# Nanobody replacements against tRNA_anti-like

The target was tRNA_anti-like, from a Myxococcales bacterium.

Target sequence: MKSWTGMVALLVLALLACKQKPAVKKAPEMKVSAQTLRADYEANEAAADQKYKGKVLEVSGAITAIESDFSDNPVIRLYTGDLMGASARGLSKAEAAKLAKDQRIIIICTGDGELVGSPQLRDCRMP

Starting nanobody (both chains numbered sequentially): QVQLVESGGGLVQAGDSLRLSCAASGLTLSDNEVGWFRQAPGREREFVASINKNGVKRYGTDSVKGRFAISRDNAKNTMYLQMNSLKPEDTAVYYCAALEDDEETGGRDYWGQGTQVTVSS

A model of the two together, with the target as the first chain:
């Protein structure tokens, strides 16, 4: 009397095939200091974006502040030689809790352009 | 011990002007880069203006340019922010900050506790 049960199983398999692929953590494409990032953005924003924006960077710098954004996510400020600083986002609260002002660090981030002269870095992680 | 103390905030109407002051002790403002930042509810702290030790001034976003002016009175060790043609979107806590260069660590920043500016429409 009923033989339609087999068609339901095929639809379920199709839905499973649409799952998102896991994110791949990309190795850094280049090394750069927060001071060099700032200098390059000051000299020529378009050239700096072409060099850094969307690229995975190994960034070095001294921490000037550990802040929280409005959503209570850590923002690490790096010394650039002026008050502008560089902003690094993406570390977990646990990772940021191990860091301190004046500490020199190396982090792996994706370049995210600049905001009013301040280099922006996203998807940061500890090496 | 370095201290930065802001004053001059308050409640004003759109179109009004305010002058903020930042008095410094323990730090000579003319020897350091100094500036103003602001933070509105639900937003990140944003750069407003700075003046470096060579007297070069920088201003933040287009909403600030042409309306705000940073200055420094070295004899009083005091920095100012003149804010003209105020708009409701200028409502924020305003902080003064100073960057003291440190050859070993790269730099050390100092912040005031902030002064509230509220602009009613």
């Amino acid at each position: 009397m009923k033989s339609w049960t087999g068609m339901v199983a095929l639809l379920v398999l199709a839905l499973l095939a649409c799952k998102q692929k896991p994110a791949v953590k990309k190795a850094p494409e280049m090394k750069v200091s927060a001071q060099t990032l700032r200098a390059d953005y000051e000299a020529n924003e378009a050239a700096a974006d072409q060099k850094y924006k969307g690229k995975v960077l190994e960034v070095s710098g001294a921490i000037t502040a550990i802040e929280s954004d409005f959503s209570d996510n850590p923002v690490i400020r790096l010394y650039t030689g002026d008050l502008m600083g560089a902003s690094a986002r993406g570390l977990s609260k646990a990772e940021a809790a191990k860091l301190a002002k004046d500490q020199r660090i190396i982090i792996i981030c994706t370049g995210d352009g600049e905001l009013v002269g301040s280099p922006q870095l996203r998807d940061c992680r500890m090496p | 011990q370095v201290q930065l103390v802001e004053s001059g905030g308050g409640l004003v109407q759109a179109g009004d002007s305010l002058r903020l002051s930042c008095a410094a002790s323990g730090l000579t403002l003319s020897d350091n880069e100094v500036g103003w930042f602001r933070q509105a509810p639900g937003r990140e702290r944003e750069f407003v203006a700075s003046i470096n030790k060579n007297g070069v001034k920088r201003y933040g976003t287009d909403s600030v340019k042409g309306r705000f002016a940073i200055s420094r009175d070295n004899a009083k060790n005091t920095m100012y922010l003149q804010m003209n043609s105020l708009k409701p979107e200028d409502t924020a806590v305003y902080y003064c900050a100073a960057l003291e260069d440190d050859e070993e660590t790269g730099g050390r920043d100092y912040w005031g506790q902030g002064t509230q500016v509220t602009v009613s429409s």

All structures and binding outcomes here were computed, and none was measured.

## S50T, T105F and R108Y

The nanobody's Thr105, in CDR3, rested against target Asp102, while its Ser50 grazed target Leu83 and its Arg108 grazed target Lys101 and Asp102. Predicted affinity fell with the three replacements. No reliable binding geometry emerged, and no single replacement could be blamed.

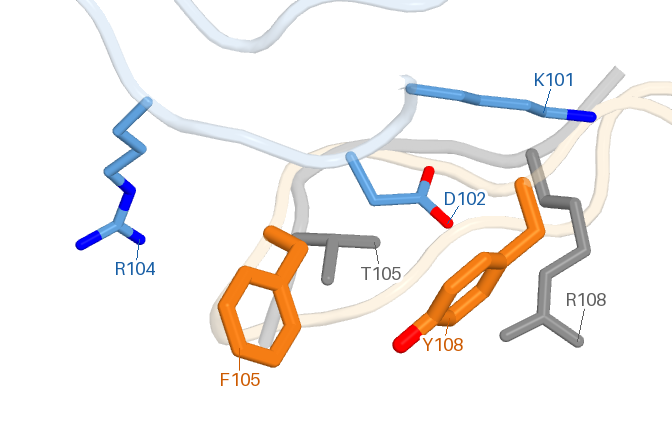
T105F and R108Y near target Lys101, Asp102 and Arg104, with old side chains gray, new ones orange and target residues blue. In every panel, a dashed line is a polar contact in that particular model; the description keeps to bonds found in a majority of the models.

## V34L, A98L and G107V

Nanobody Val34 and Ala98 lightly touched target Leu83, and Gly107 brushed target Thr64, Tyr79 and Asp102. Predicted binding was much weaker, with no dependable pose. All three replacements added bulk, which may have crowded the interface.

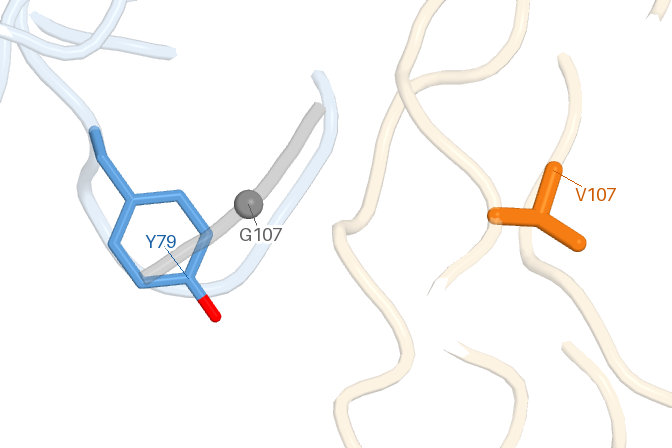
G107V beside target Tyr79, overlaid on the parent's pose.

## E100R

Glu100, in CDR3, had no persistent contact with the target. Reversing its charge left predicted affinity essentially unchanged. Arginine found no steady partner either, and the parent sequence was retained.

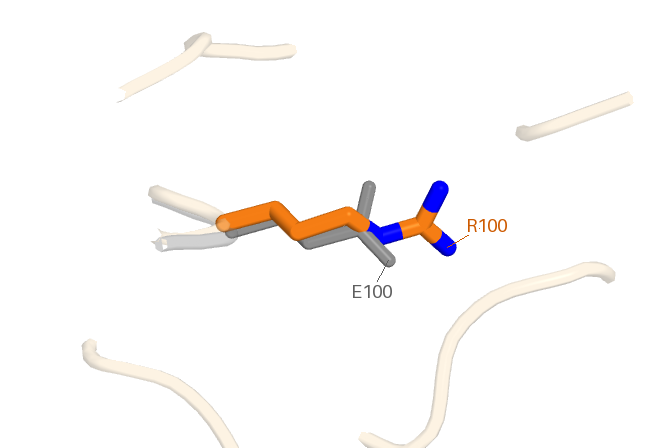
E100R, with no target residue near enough to draw.

## A98D

Ala98 sat in CDR3, just within reach of target Leu83. This mutant's predicted binding was weaker, and its placement was uncertain. A carboxylate may have been costly so near a hydrophobic side chain.

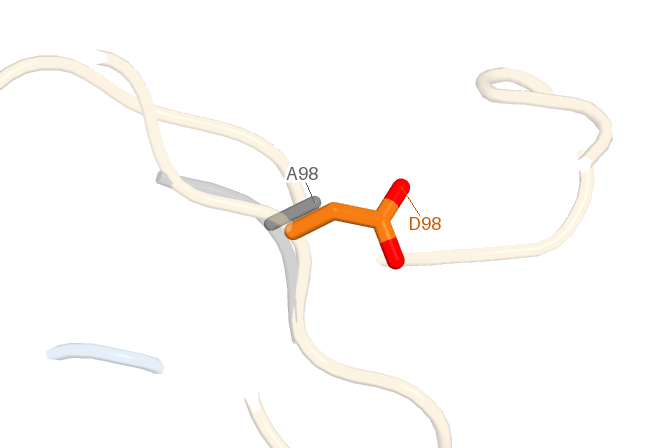
A98D, with no target residue near enough to draw.

## G35D, R58N and G107P

Arg58, in CDR2, formed salt bridges with target Glu42 and Asp82, though it also lay near the like-charged target Arg38. Nanobody Gly35 skimmed target Leu83, and Gly107 made its light contacts. Predicted affinity fell sharply, leaving no credible pose. Removing the bridging charge could have contributed, as could replacing either glycine.

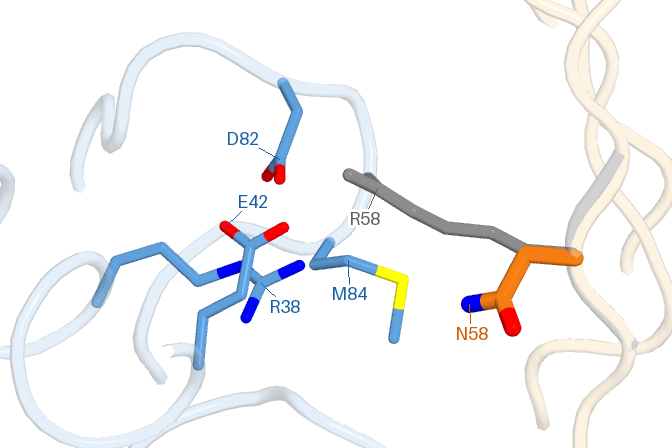
R58N overlaid on the parent's pose, near target Arg38, Glu42, Asp82 and Met84.

## L99P

Leu99, in CDR3, nestled against target Tyr79, Asp82 and Leu83. With proline, predicted binding was far weaker and the complex was poorly defined. Proline's short ring probably could not fill leucine's place, and may have distorted the backbone.

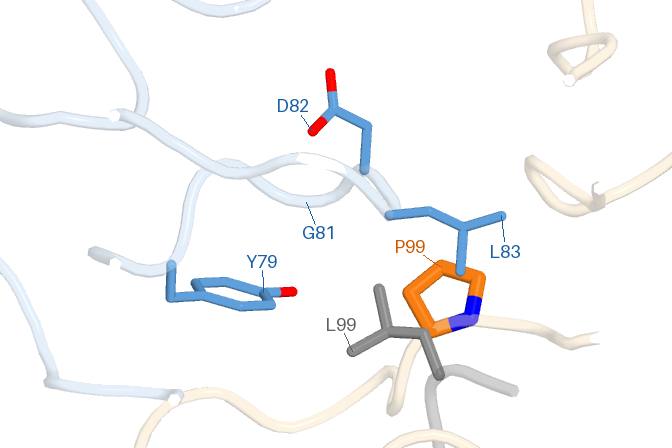
L99P beside target Tyr79, Gly81, Asp82 and Leu83.

## G35S, G107H and D109T

Asp109, in CDR3, held target Lys101 through a salt bridge and a backbone hydrogen bond, whereas the two glycines touched the target only lightly. A large fall in predicted affinity followed. Without a trustworthy pose, the three effects could not be separated.

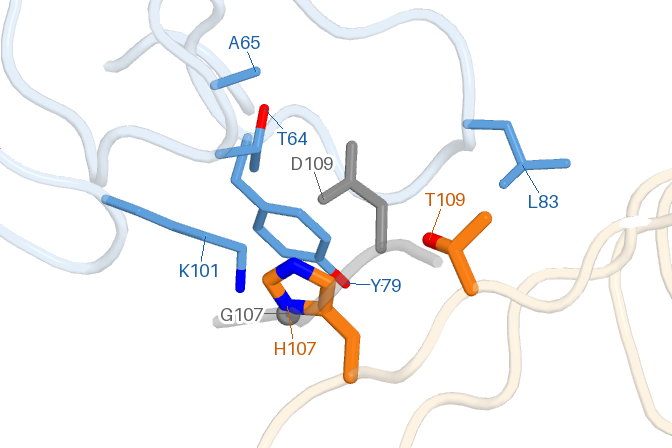
D109T and G107H near target Thr64, Ala65, Tyr79, Leu83 and Lys101.

## R58D, T105K and G106E

Nanobody Arg58 bridged to target Glu42 and Asp82, Thr105 leaned on target Asp102, and the Gly106 backbone hydrogen-bonded to target Tyr79. Predicted binding was much weaker, and no clear pose was found. Aspartate at 58 would have faced two acids, a plausible source of repulsion, although it was not tested alone.

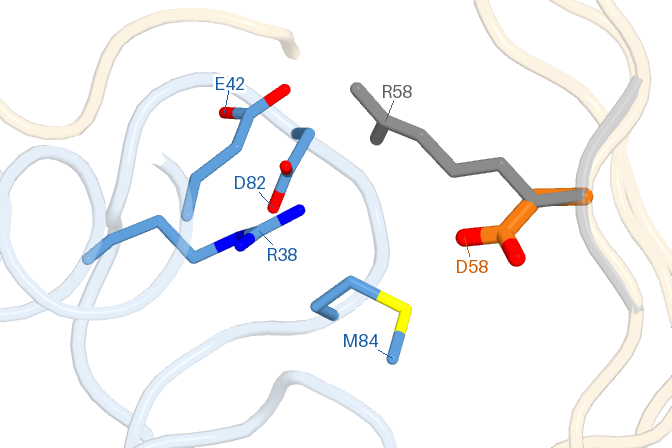
R58D overlaid on the parent's pose, near target Arg38, Glu42, Asp82 and Met84.

## E33V

Glu33, in CDR1, lay against target Asp82 and Leu83 and hydrogen-bonded to the Leu83 backbone. Predicted affinity fell steeply, and the mutant could not be placed reliably. Valine's side chain cannot hydrogen-bond, which likely mattered.

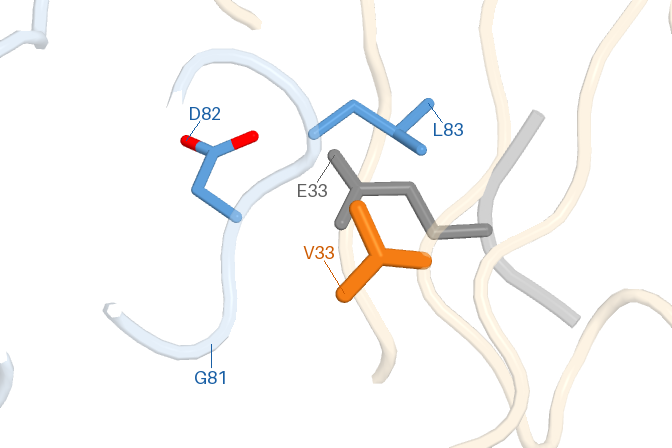
E33V beside target Gly81, Asp82 and Leu83.

## D109G

This replacement removed the nanobody side chain that paired with target Lys101. Predicted affinity rose, and the mutant became the parent sequence.

Gly109 kept the backbone hydrogen bond to that lysine. Nanobody Arg45, Ala97 and Arg108 gained packing against target Glu67, Leu83 and Asp102, respectively, while nanobody Asp101 lost its hydrogen bond to target Tyr79. The aspartate at 109 had perhaps cost more in shed water or awkward fit than its salt bridge repaid.

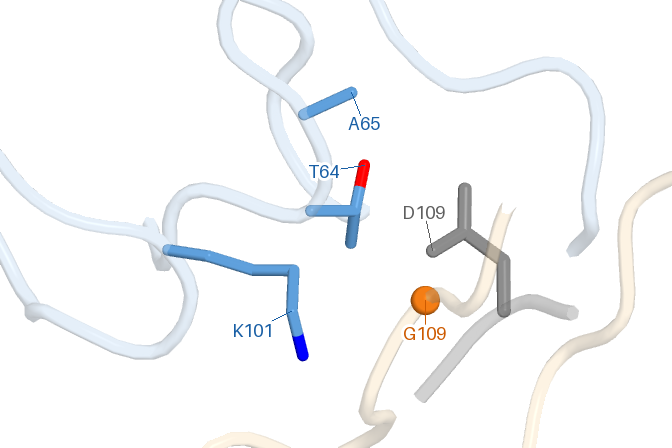
D109G near target Thr64, Ala65 and Lys101.

## E33H

In the new parent, nanobody Glu33 still contacted target Asp82 and hydrogen-bonded to the Leu83 backbone. Histidine made predicted binding far weaker, with no convincing pose. Taken with valine, this suggested that the site needed glutamate's reach and hydrogen-bonding geometry, beyond polarity alone.

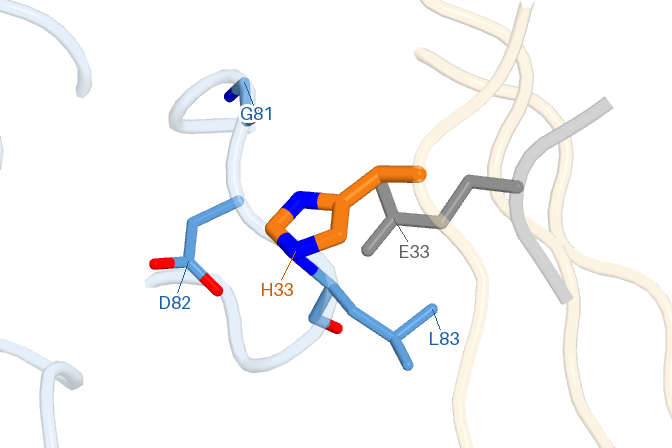
E33H beside target Gly81, Asp82 and Leu83.

## G35E

Gly35, in CDR1, made only glancing contact with target Leu83. Predicted affinity fell heavily, and the binding geometry was unresolved. Glycine may have been leaving room for the target's leucine that a long, charged side chain took away.

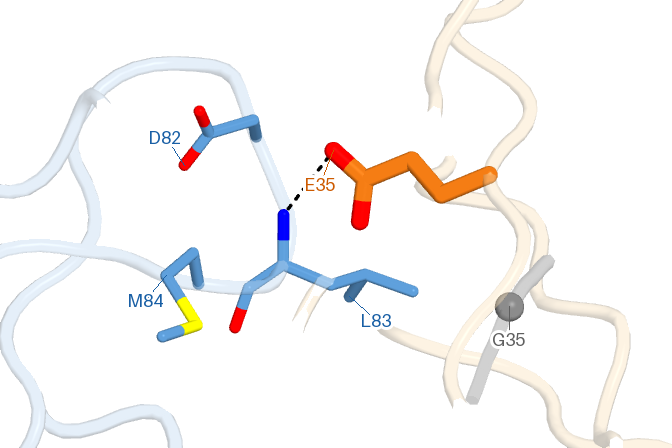
G35E near target Asp82, Leu83 and Met84.

## K57I, T105V and G109L

Lys57, in CDR2, had no lasting target contact. Nanobody Thr105 now touched target Ala62 and Asp102, and the Gly109 backbone bonded to target Lys101. Predicted binding was stronger, so all three replacements were carried forward.

Leu109 kept the backbone bond and added packing against target Thr64, on a strand. Val105 touched only target Asp102, and Ile57 remained out of steady contact. Nanobody Asp101 regained its bond to target Tyr79, while nanobody Arg45, Ala97 and Trp111 lost their packing. Leucine covering the threonine's methyl group was a plausible benefit, but the gain belonged to the set.

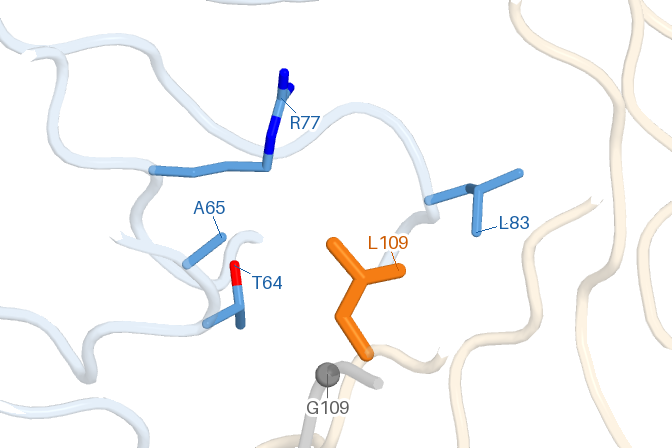
G109L near target Thr64, Ala65, Arg77 and Leu83.

## L109D

Nanobody Leu109, which touched target Thr64 and bonded through its backbone to target Lys101, was returned to aspartate. Predicted affinity fell markedly. The salt bridge to Lys101 reappeared, but both of those contacts disappeared, as did packing between nanobody Arg108 and target Asp102. Consistent with D109G, the position seemed to suit an uncharged residue better than an acid.

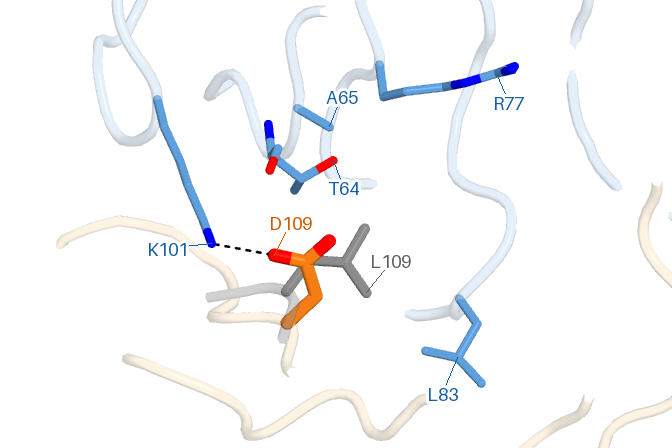
L109D near target Thr64, Ala65, Arg77, Leu83 and Lys101.

## E100R with Ile57, Val105 and Leu109

Nanobody Glu100, still without a steady target partner, was again replaced by arginine. Predicted binding was stronger, and this mutant became the parent sequence. Arg100 made no persistent contact itself. Nanobody Val105 gained packing on target Ala62, and nanobody Asp101 lost its bond to target Tyr79. These shifts did not clearly explain why a previously neutral replacement now helped.

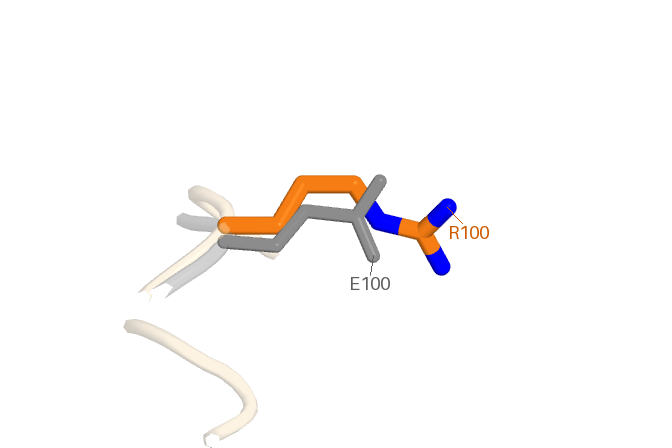
E100R in the later parent, with no target residue near enough to draw.

## G35N

Nanobody Gly35 remained at the edge of target Leu83. With asparagine, predicted binding was much weaker and no pose was dependable. Because an uncharged residue also fared poorly, lack of space seemed a likelier explanation than charge alone.

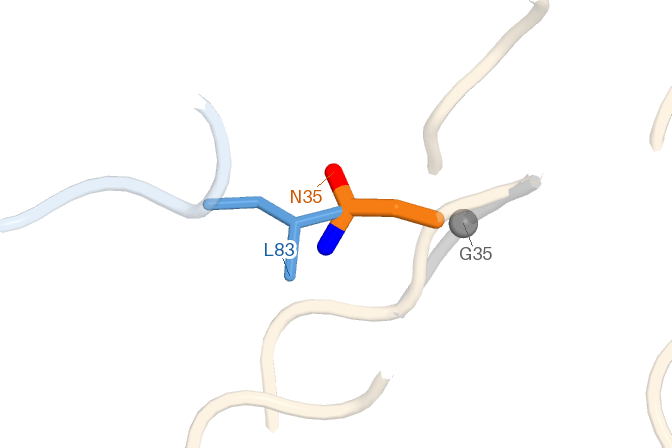
G35N beside target Leu83, overlaid on the parent's pose.

## G107I

Gly107, in CDR3, lightly touched target Thr64, Tyr79 and Asp102. The mutant showed a large fall in predicted affinity.

Ile107 packed against target Tyr79 and made a backbone hydrogen bond to target Asp102, and nanobody Thr61 reached target Val116. However, nanobody Glu44 and Val105 lost packing on target Asp69 and Ala62, and nanobody Glu104 lost its backbone bond to target Arg104. The added bulk probably shifted the loop and the nanobody's seating, in keeping with the poor showing of every mutant that replaced this glycine.

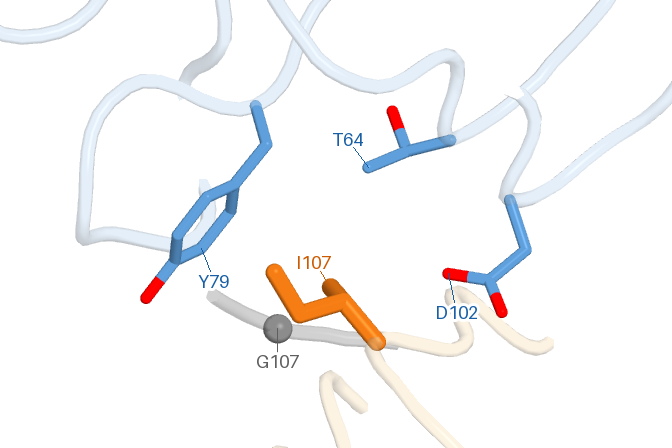
G107I near target Thr64, Tyr79 and Asp102.

## The final design

The best design carried K57I, E100R, T105V and D109L. Its predicted binding was far stronger than the starting nanobody's, with moderate confidence in the modelled interface.

Final sequence: QVQLVESGGGLVQAGDSLRLSCAASGLTLSDNEVGWFRQAPGREREFVASINKNGVIRYGTDSVKGRFAISRDNAKNTMYLQMNSLKPEDTAVYYCAALRDDEEVGGRLYWGQGTQVTVSS

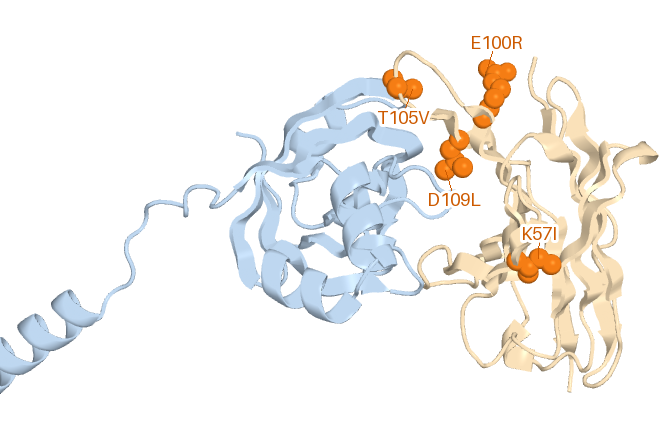
The final complex, with the target pale blue, the nanobody pale orange and the replaced side chains as orange spheres.

## What the target wants from a binder

The predictions favored close packing around the target loop bearing Tyr79, Asp82, Leu83 and Met84. On the nanobody, this meant a hydrogen-bonding glutamate at 33, leucine at 99 and the small Gly35 and Gly107. Framework Phe37 and Phe47 covered target Leu83 and Met84, and Glu44 paired with target Arg89, though none of the three was varied. Nanobody Arg58 paired with target Asp82 and the Gly106 backbone bonded to target Tyr79, but these two were replaced only in combinations.

At 109, the predictions preferred an uncharged residue that kept the backbone bond to target Lys101, with leucine also reaching target Thr64. Val105 and Ile57 were accepted without being isolated, and Arg100 helped only in the later parent.

The predictions argued against added bulk at 35 or 107, acids at 98 or 109, proline at 99, and valine or histidine at 33. A new salt bridge or extra local contact did not ensure stronger predicted binding when contacts elsewhere were lost.